# Shaping a minibinder against a Marinicella dehydratase

Let's begin with the starting design, a 77-residue minibinder, and how it sat on its target, a putative pterin-4-alpha-carbinolamine dehydratase from Marinicella.

The target sequence: MNNSDTLETQCQPCQGGMNALSQDQIKSYMQTINPAWQYLPEAVSIKRSFNFKNFSKTMFFVNAVAAMADQQGHHPDVEFGYNYCRVRLTTHEAKGLTTNDFICAKKVDGLV

The starting binder: RPAARFVLRFDPARGRLRLEESEREPPFAGRFSSLSPKNQILLLTPFRRDGNLYFDVLYKLNGRRRRAVFRLPPDAQ

This is the structural model for those sequences.
């Protein structure tokens, strides 16, 4: 395997070297994901709400998020109801946002 | 209008996944947060039986796949 295969965007393990992003970095990364993502500075997290026609479509999306999180080794907080899902991303070990949060946000964007 | 809600939460002290009812949530809301790649929710399959809503949950606990079935409270439906 050569280094060109590592250029694809995949979440990286937090090995004690991953630091919380600065405010300027967060501002920049917010421009790389869907405008509906909201930065919550008090919780140092990003959140997006999704609305669906019915429960079946909601659960399909919830399970798609769970599968992505398993594949990436980085997982959001998920809240869902009959016709909505809210996805919140943060990196607890960094006490803030990391590039993993934005990688996962971009992948969540691709599920709709 | 009473609201019944549930949270799927890892219980580290007992090494299991459990369902908690939360009064602070919307009328119907499921919530989960995986703790780590070794302790995470993998798949939630809803089904109905005898008028009740259930979740068949596939999850990892300490790196091993586990499965549990949870019945939602009647007023969470």
């Amino acid at each position: 395997m050569n280094n060109s295969d590592t250029l694809e965007t995949q979440c990286q393990p937090c090995q004690g070297g991953m630091n919380a992003l600065s405010q300027d970095q967060i501002k920049s990364y917010m421009q790389t994901i869907n405008p509906a993502w909201q930065y919550l500075p008090e919780a140092v997290s990003i959140k997006r709400s999704f609305n669906f026609k019915n429960f079946s479509k909601t659960m399909f999306f919830v399970n798609a998020v769970a599968a992505m999180a398993d594949q990436q080794g980085h997982h959001p907080d998920v809240e869902f109801g009959y016709n909505y899902c809210r996805v919140r991303l943060t990196t607890h070990e960094a006490k803030g946002l990391t590039t993993n949060d934005f990688i996962c946000a971009k992948k969540v964007d691709g599920l709709v | 209008r009473p609201a019944a809600r549930f949270v799927l939460r890892f219980d580290p002290a007992r090494g299991r996944l459990r369902l908690e009812e939360s009064e602070r949530e919307p009328p119907f809301a499921g919530r989960f947060s995986s703790l780590s790649p070794k302790n995470q929710i993998l798949l939630l399959t809803p089904f109905r039986r005898d008028g009740n809503l259930y979740f068949d949950v596939l999850y990892k606990l300490n790196g091993r796949r586990r499965r549990a079935v949870f019945r939602l409270p009647p007023d969470a439906q």

The binder's third strand ran alongside a target strand, with binder G30 and F32 making backbone hydrogen bonds to target F80 and V78. Binder L44, P46 and F55 lay against a target helix around M59, and binder K60 formed a salt bridge with target D70. Both chains had an F55, and the two rings touched.

None of these binders was made or assayed, so every structure and every effect on binding is a prediction. Each design changed the running best, initially the starting binder, and was compared with it.

## 1. F55Y

F55Y, in the binder's fifth strand, was predicted to weaken binding sharply. The phenylalanine had nestled among target F55, M59 and F80; with tyrosine, the binder could not be placed reliably. Tyrosine adds only a hydroxyl, but these greasy neighbors probably offered it little room and no hydrogen-bonding partner.

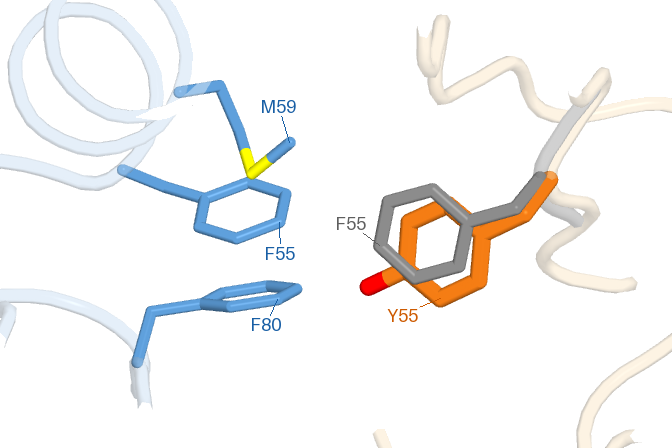
F55Y overlaid on the earlier pose near target F55, M59 and F80, with the old side chain gray, the new one orange and target residues blue. Here and below, any dashes link polar atoms that lie close in one sampled model; the text follows the consensus of the predictions, so the two can differ.

## 2. L35A and L44F

Together, L35A and L44F were predicted to weaken binding greatly, and the pose became uncertain. The binder's loop residue L35 had only grazed target H75, whereas L44, in strand four, rested on target M59 and hydrogen-bonded through its backbone to N63. A rigid ring may have crowded that spot, though the alanine could have contributed.

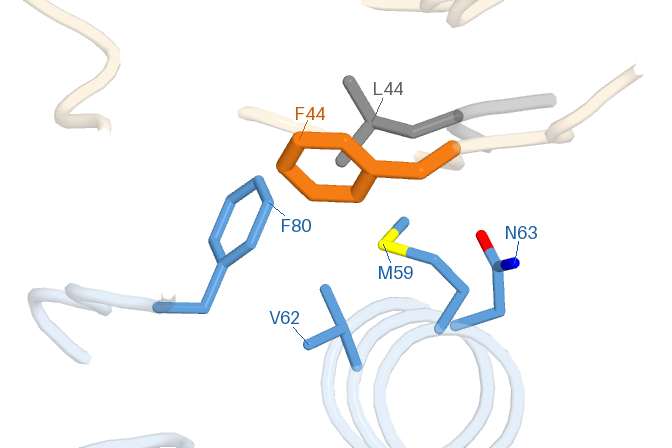
L44F beside target M59, V62, N63 and F80.

## 3. L44F and F55W

A large loss of binding was predicted for L44F with F55W. Both original residues had leaned on target M59, and binder F55 also met target F55 and F80. No dependable pose emerged. Both replacements were hydrophobic but bigger, which suggested overfilling without showing which one mattered.

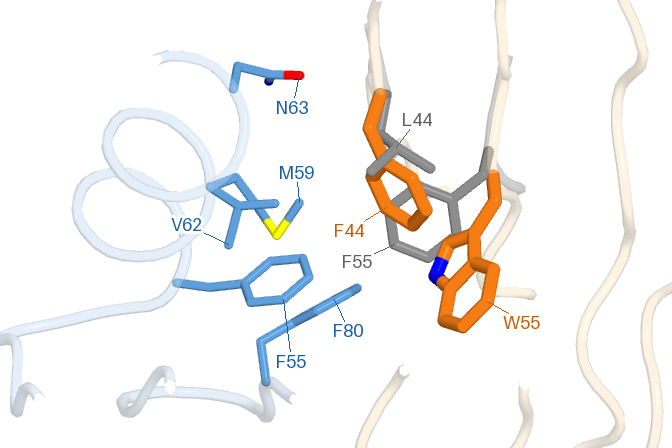
L44F and F55W among target F55, M59, V62, N63 and F80.

## 4. Q40S

Q40S, in strand four, was predicted to strengthen binding. The glutamine had lain against target D70; the serine touched target H75 instead, and elsewhere binder R31 came to rest on target E79. A shorter polar side chain may have let the binder settle more comfortably. This became the running best.

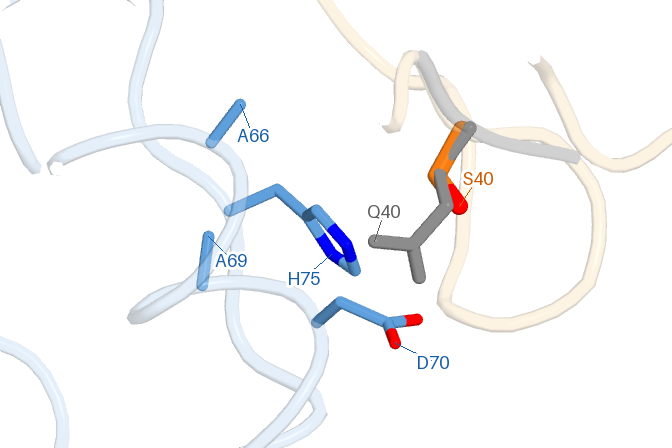
Q40S near target A66, A69, D70 and H75.

## 5. F28K and P46V

The pair F28K and P46V was predicted to weaken binding severely. In the running best, binder F28 in strand three lay on target E79, its backbone hydrogen-bonded to Y84, while P46 in strand four covered target F55 and M59. The variant found no convincing placement. Lysine might have complemented E79, but losing the aromatic surface, proline's rigidity or both apparently counted for more.

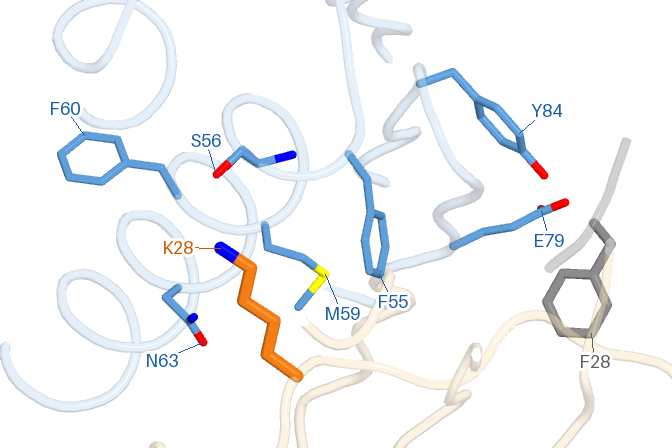
F28K overlaid on the earlier pose, with target F55, S56, M59, F60, N63, E79 and Y84.

## 6. S40N and Q77M

With S40N and Q77M, predicted binding was much weaker and the binder's position was unresolved. Binder S40 had touched target H75, and the terminal Q77 had a backbone hydrogen bond to target Y82. Methionine could in principle keep such a bond, and the still larger glutamine had been accommodated at position 40, so the contacts offered no clear explanation.

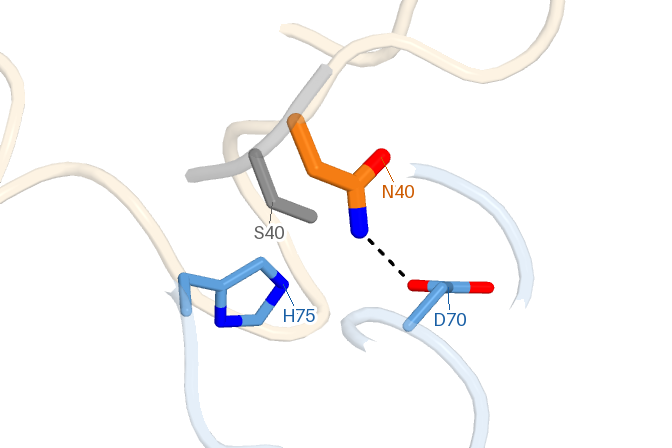
S40N beside target D70 and H75.

## 7. L42F

On its own, L42F was predicted to weaken binding markedly. The strand-four leucine had pressed against target D70, and so did the phenylalanine, while binder S33 gained contact with target D77. Those contacts did not account for the loss, though a bulky ring may be a poor neighbor for a carboxylate that prefers water.

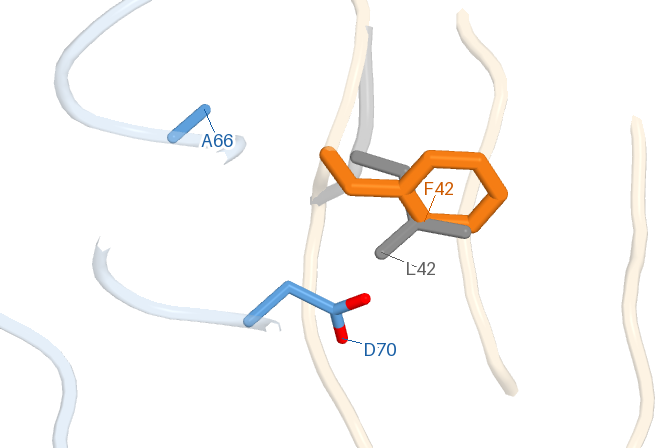
L42F beside target A66 and D70.

## 8. G30S and L53Y

Combining G30S with L53Y was predicted to weaken binding steeply, leaving no trustworthy pose. Binder G30 had paired backbone to backbone with target F80, and L53, in strand five, had just brushed target Y82. Where strands meet closely, even serine's small side chain can intrude, but the larger tyrosine was also a possible cause.

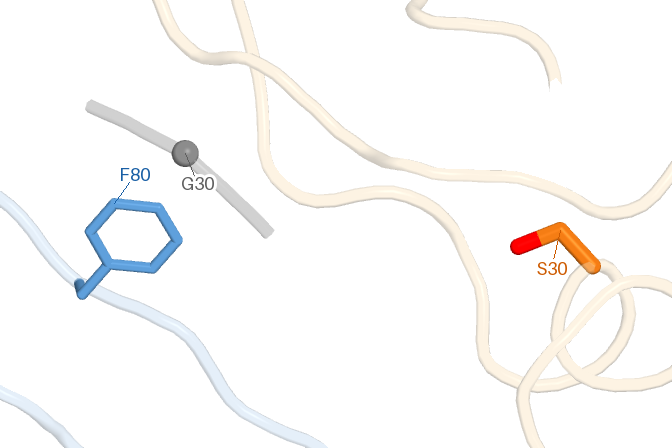
G30S overlaid on the earlier pose beside target F80.

## 9. A29S and L72I

A29S together with L72I was predicted to strengthen binding. Binder A29, in strand three, had made a backbone hydrogen bond with target F80 and touched G81; the serine only skimmed E79, F80, G81 and Y84. Position 72, in strand six, had no lasting target contact with either residue. Binder F28 gained contact with target F55, while binder F6 left target F80.

The benefit may have come from that rearrangement, though neither change could be credited alone. Both were carried into the running best.

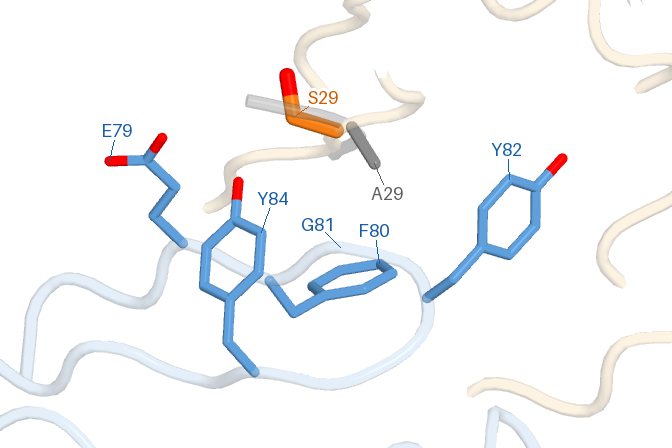
A29S near target E79, F80, G81, Y82 and Y84.

## 10. R1A and P46M

Binding was predicted to weaken drastically with R1A and P46M, and the model could not settle on a pose. The binder's first residue had hardly reached target Y82, whereas P46 sat on target F55 and M59. Both designs that replaced this proline had now fared poorly, hinting that its compact ring mattered, although each carried a second change.

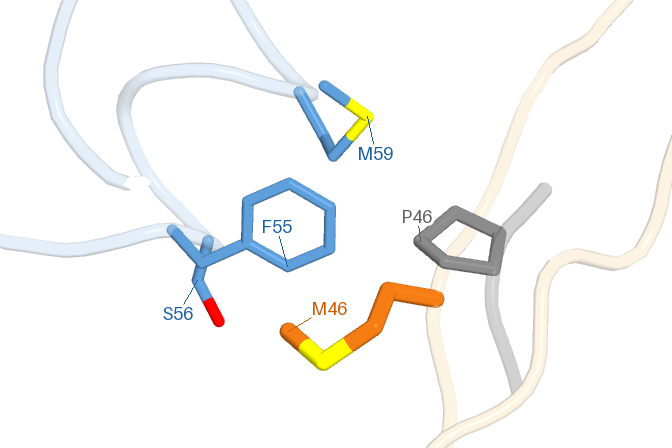
P46M beside target F55, S56 and M59.

## 11. L44Q

The single change L44Q was predicted to weaken binding greatly. In this running best, the leucine's steady contact was its backbone hydrogen bond to target N63. Glutamine has the same backbone, yet the pose became unreliable. The side chain therefore seemed to matter, perhaps because an amide was ill suited to the nearby nonpolar target M59 and V62.

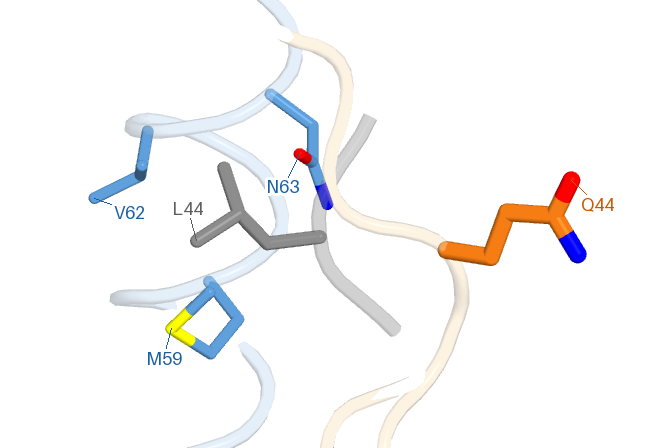
L44Q overlaid on the earlier pose near target M59, V62 and N63.

## 12. R31S and L43N

For R31S with L43N, the prediction was far weaker binding and no well-defined complex. Binder R31, in strand three, had lain along target E79, and L43, in strand four, against target N63. Serine gave up reach and a complementary charge, while asparagine gave up nonpolar surface and tends to suit strands poorly. Either could have been responsible.

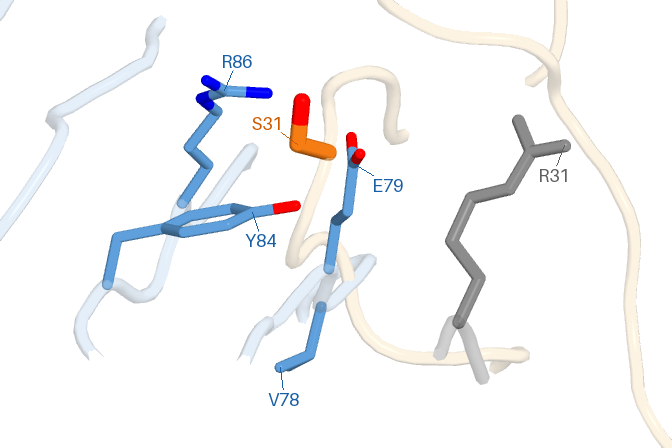
R31S overlaid on the earlier pose near target V78, E79, Y84 and R86.

## 13. S34N and F70L

S34N and F70L were jointly predicted to strengthen binding. In the binder's loop, S34 had touched target H75; the asparagine instead made a backbone hydrogen bond to target D77. Position 70, in strand six, made no consistent target contact before or after.

Binder L35 and P37 now met target H75, and L44 reached target F80. In exchange, binder F28 lost target F55 and G81, and binder F32 lost target V62. A reseated loop was a plausible source of the gain, though the changes were never separated. Both joined the running best.

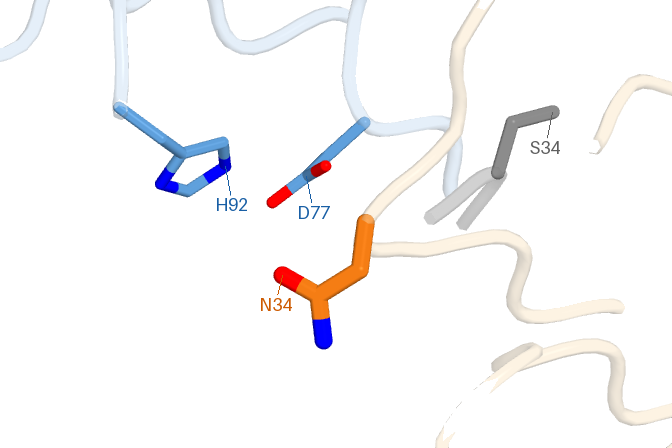
S34N near target D77 and H92, with the old binder overlaid on the new pose.

## 14. L53W and D75Y

L53W with D75Y was predicted to weaken binding heavily. By now binder L53 rested on target F55 and Y82, and tryptophan held neither contact. Binder loop position 75 had no stable target contact in either form. Although binder F28 picked up target F55 and L42 picked up D70, this did not compensate. The indole was possibly too large for the leucine's niche, but D75Y could also have acted indirectly.

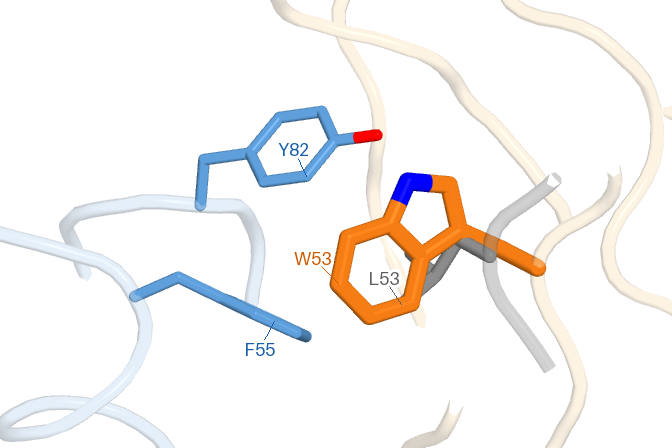
L53W near target F55 and Y82.

## 15. L44Q

Applied to the newer running best, L44Q was again predicted to weaken binding sharply. Here the leucine touched target M59 and F80 as well as hydrogen-bonding to N63, and with glutamine the placement was once more in doubt. The repeat supported the inference that this spot needed a nonpolar side chain.

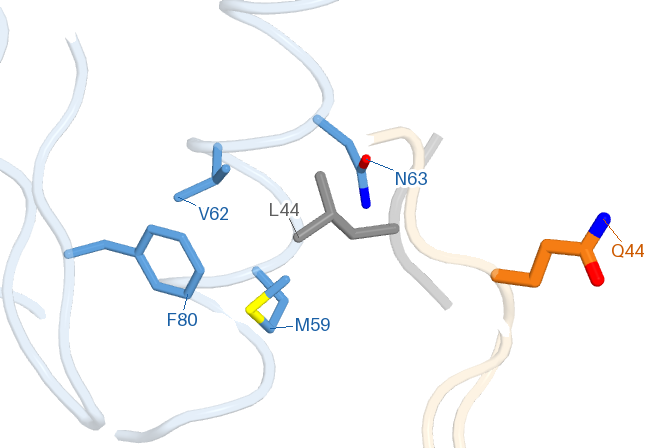
L44Q overlaid on the earlier pose among target M59, V62, N63 and F80.

## 16. S36E and L42I

Much weaker binding was predicted for S36E plus L42I. Binder loop position 36 grazed target H75 with either residue. L42 had brushed target A66 and D70, and isoleucine brushed only A66. Meanwhile binder F32 gained target V62, binder F55 gained target F80, and binder K60 bridged to target D70.

Such gains left the outcome unexplained. Extra negative charge near target D70 and D77 might have hurt, as might isoleucine's different branching.

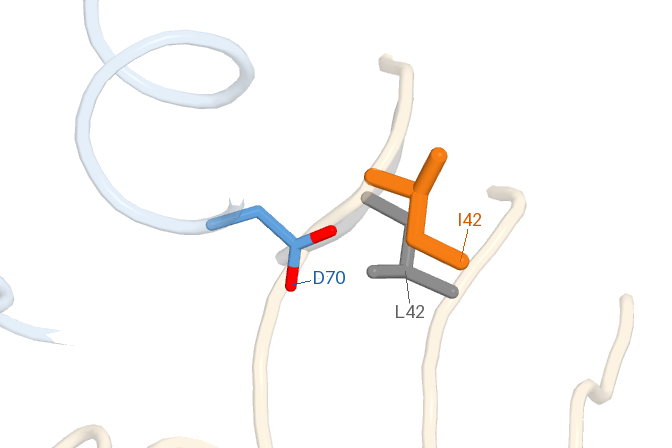
L42I beside target D70.

## 17. F28V

F28V alone was predicted to weaken binding by a wide margin. The binder's ring had lain against target F80 and Y82, while valine scarcely reached E79. Binder N34 also lost its backbone hydrogen bond to target D77. Binder F6, S29 and L42 found contacts with target F80, Y84 and D70 respectively, but these apparently could not replace what was lost. Valine was probably too short to span the aromatic patch.

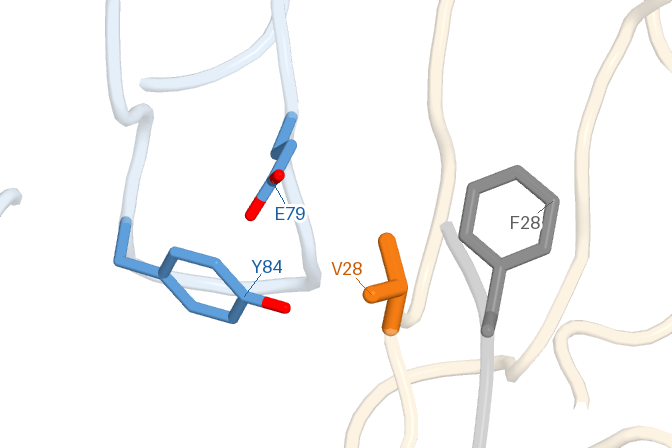
F28V near target E79 and Y84, with the old binder overlaid on the new pose.

## 18. G30A and P37L

G30A with P37L was predicted to weaken binding profoundly, and no credible pose remained. Binder G30 had paired with the backbone of target F80, and P37 had sat against target G73 and H75. A methyl group might have obstructed the strand pairing, as suspected for serine, or losing proline might have loosened the loop. This design could not distinguish the two.

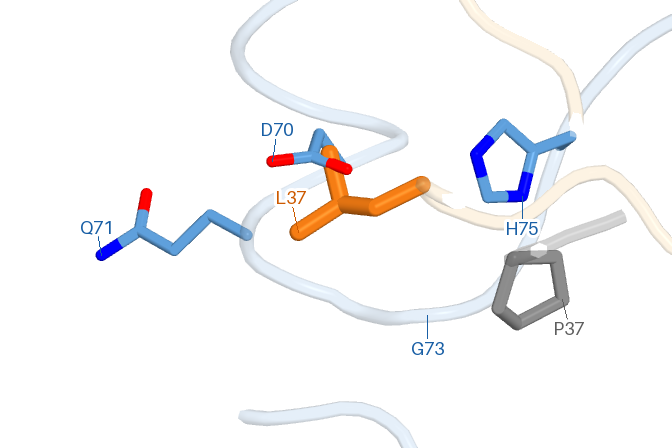
P37L overlaid on the earlier pose near target D70, Q71, G73 and H75.

## What this target wants from a binder

The best overall was design 13, carrying A29S, S34N, Q40S, F70L and L72I. It was predicted to bind far more strongly than the start, with a confidently modelled interface.

Its sequence: RPAARFVLRFDPARGRLRLEESEREPPFSGRFSNLSPKNSILLLTPFRRDGNLYFDVLYKLNGRRRRAVLRIPPDAQ

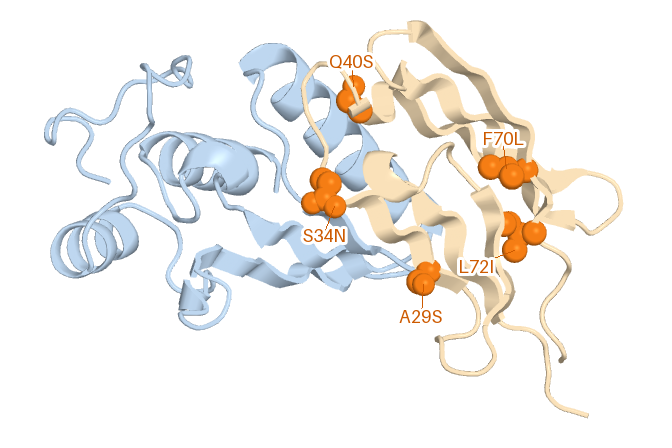
The final complex, with the target pale blue, the binder pale orange and side chains that differ from the start as orange spheres.

So what did the predictions favor? First came strand pairing, with binder G30 and F32 hydrogen-bonded to the backbone of target F80 and V78. Beside it, binder R31 supplied a long, positive side chain for a salt bridge with target E79.

Second came a closely fitted hydrophobic cover for target F55, M59, F80 and Y82. On the binder, that meant phenylalanine at 28, 32 and 55, leucine at 44 and 53, and proline at 46. Third came a loop in which binder N34 hydrogen-bonded through its backbone to target D77, while L35 and P37 rested on target H75. Nearby, a small serine was preferred to glutamine at binder position 40.

The clearest things to avoid came from single changes to the binder: a hydroxyl on the ring at 55, a polar amide at 44, a small side chain at 28 and an aromatic ring at 42. Paired changes argued more tentatively against replacing G30, P37 or P46, shortening R31, or enlarging L44 and L53. Throughout, the predictions favored side chains that fitted their place, and extra bulk or new contacts alone were no guarantee.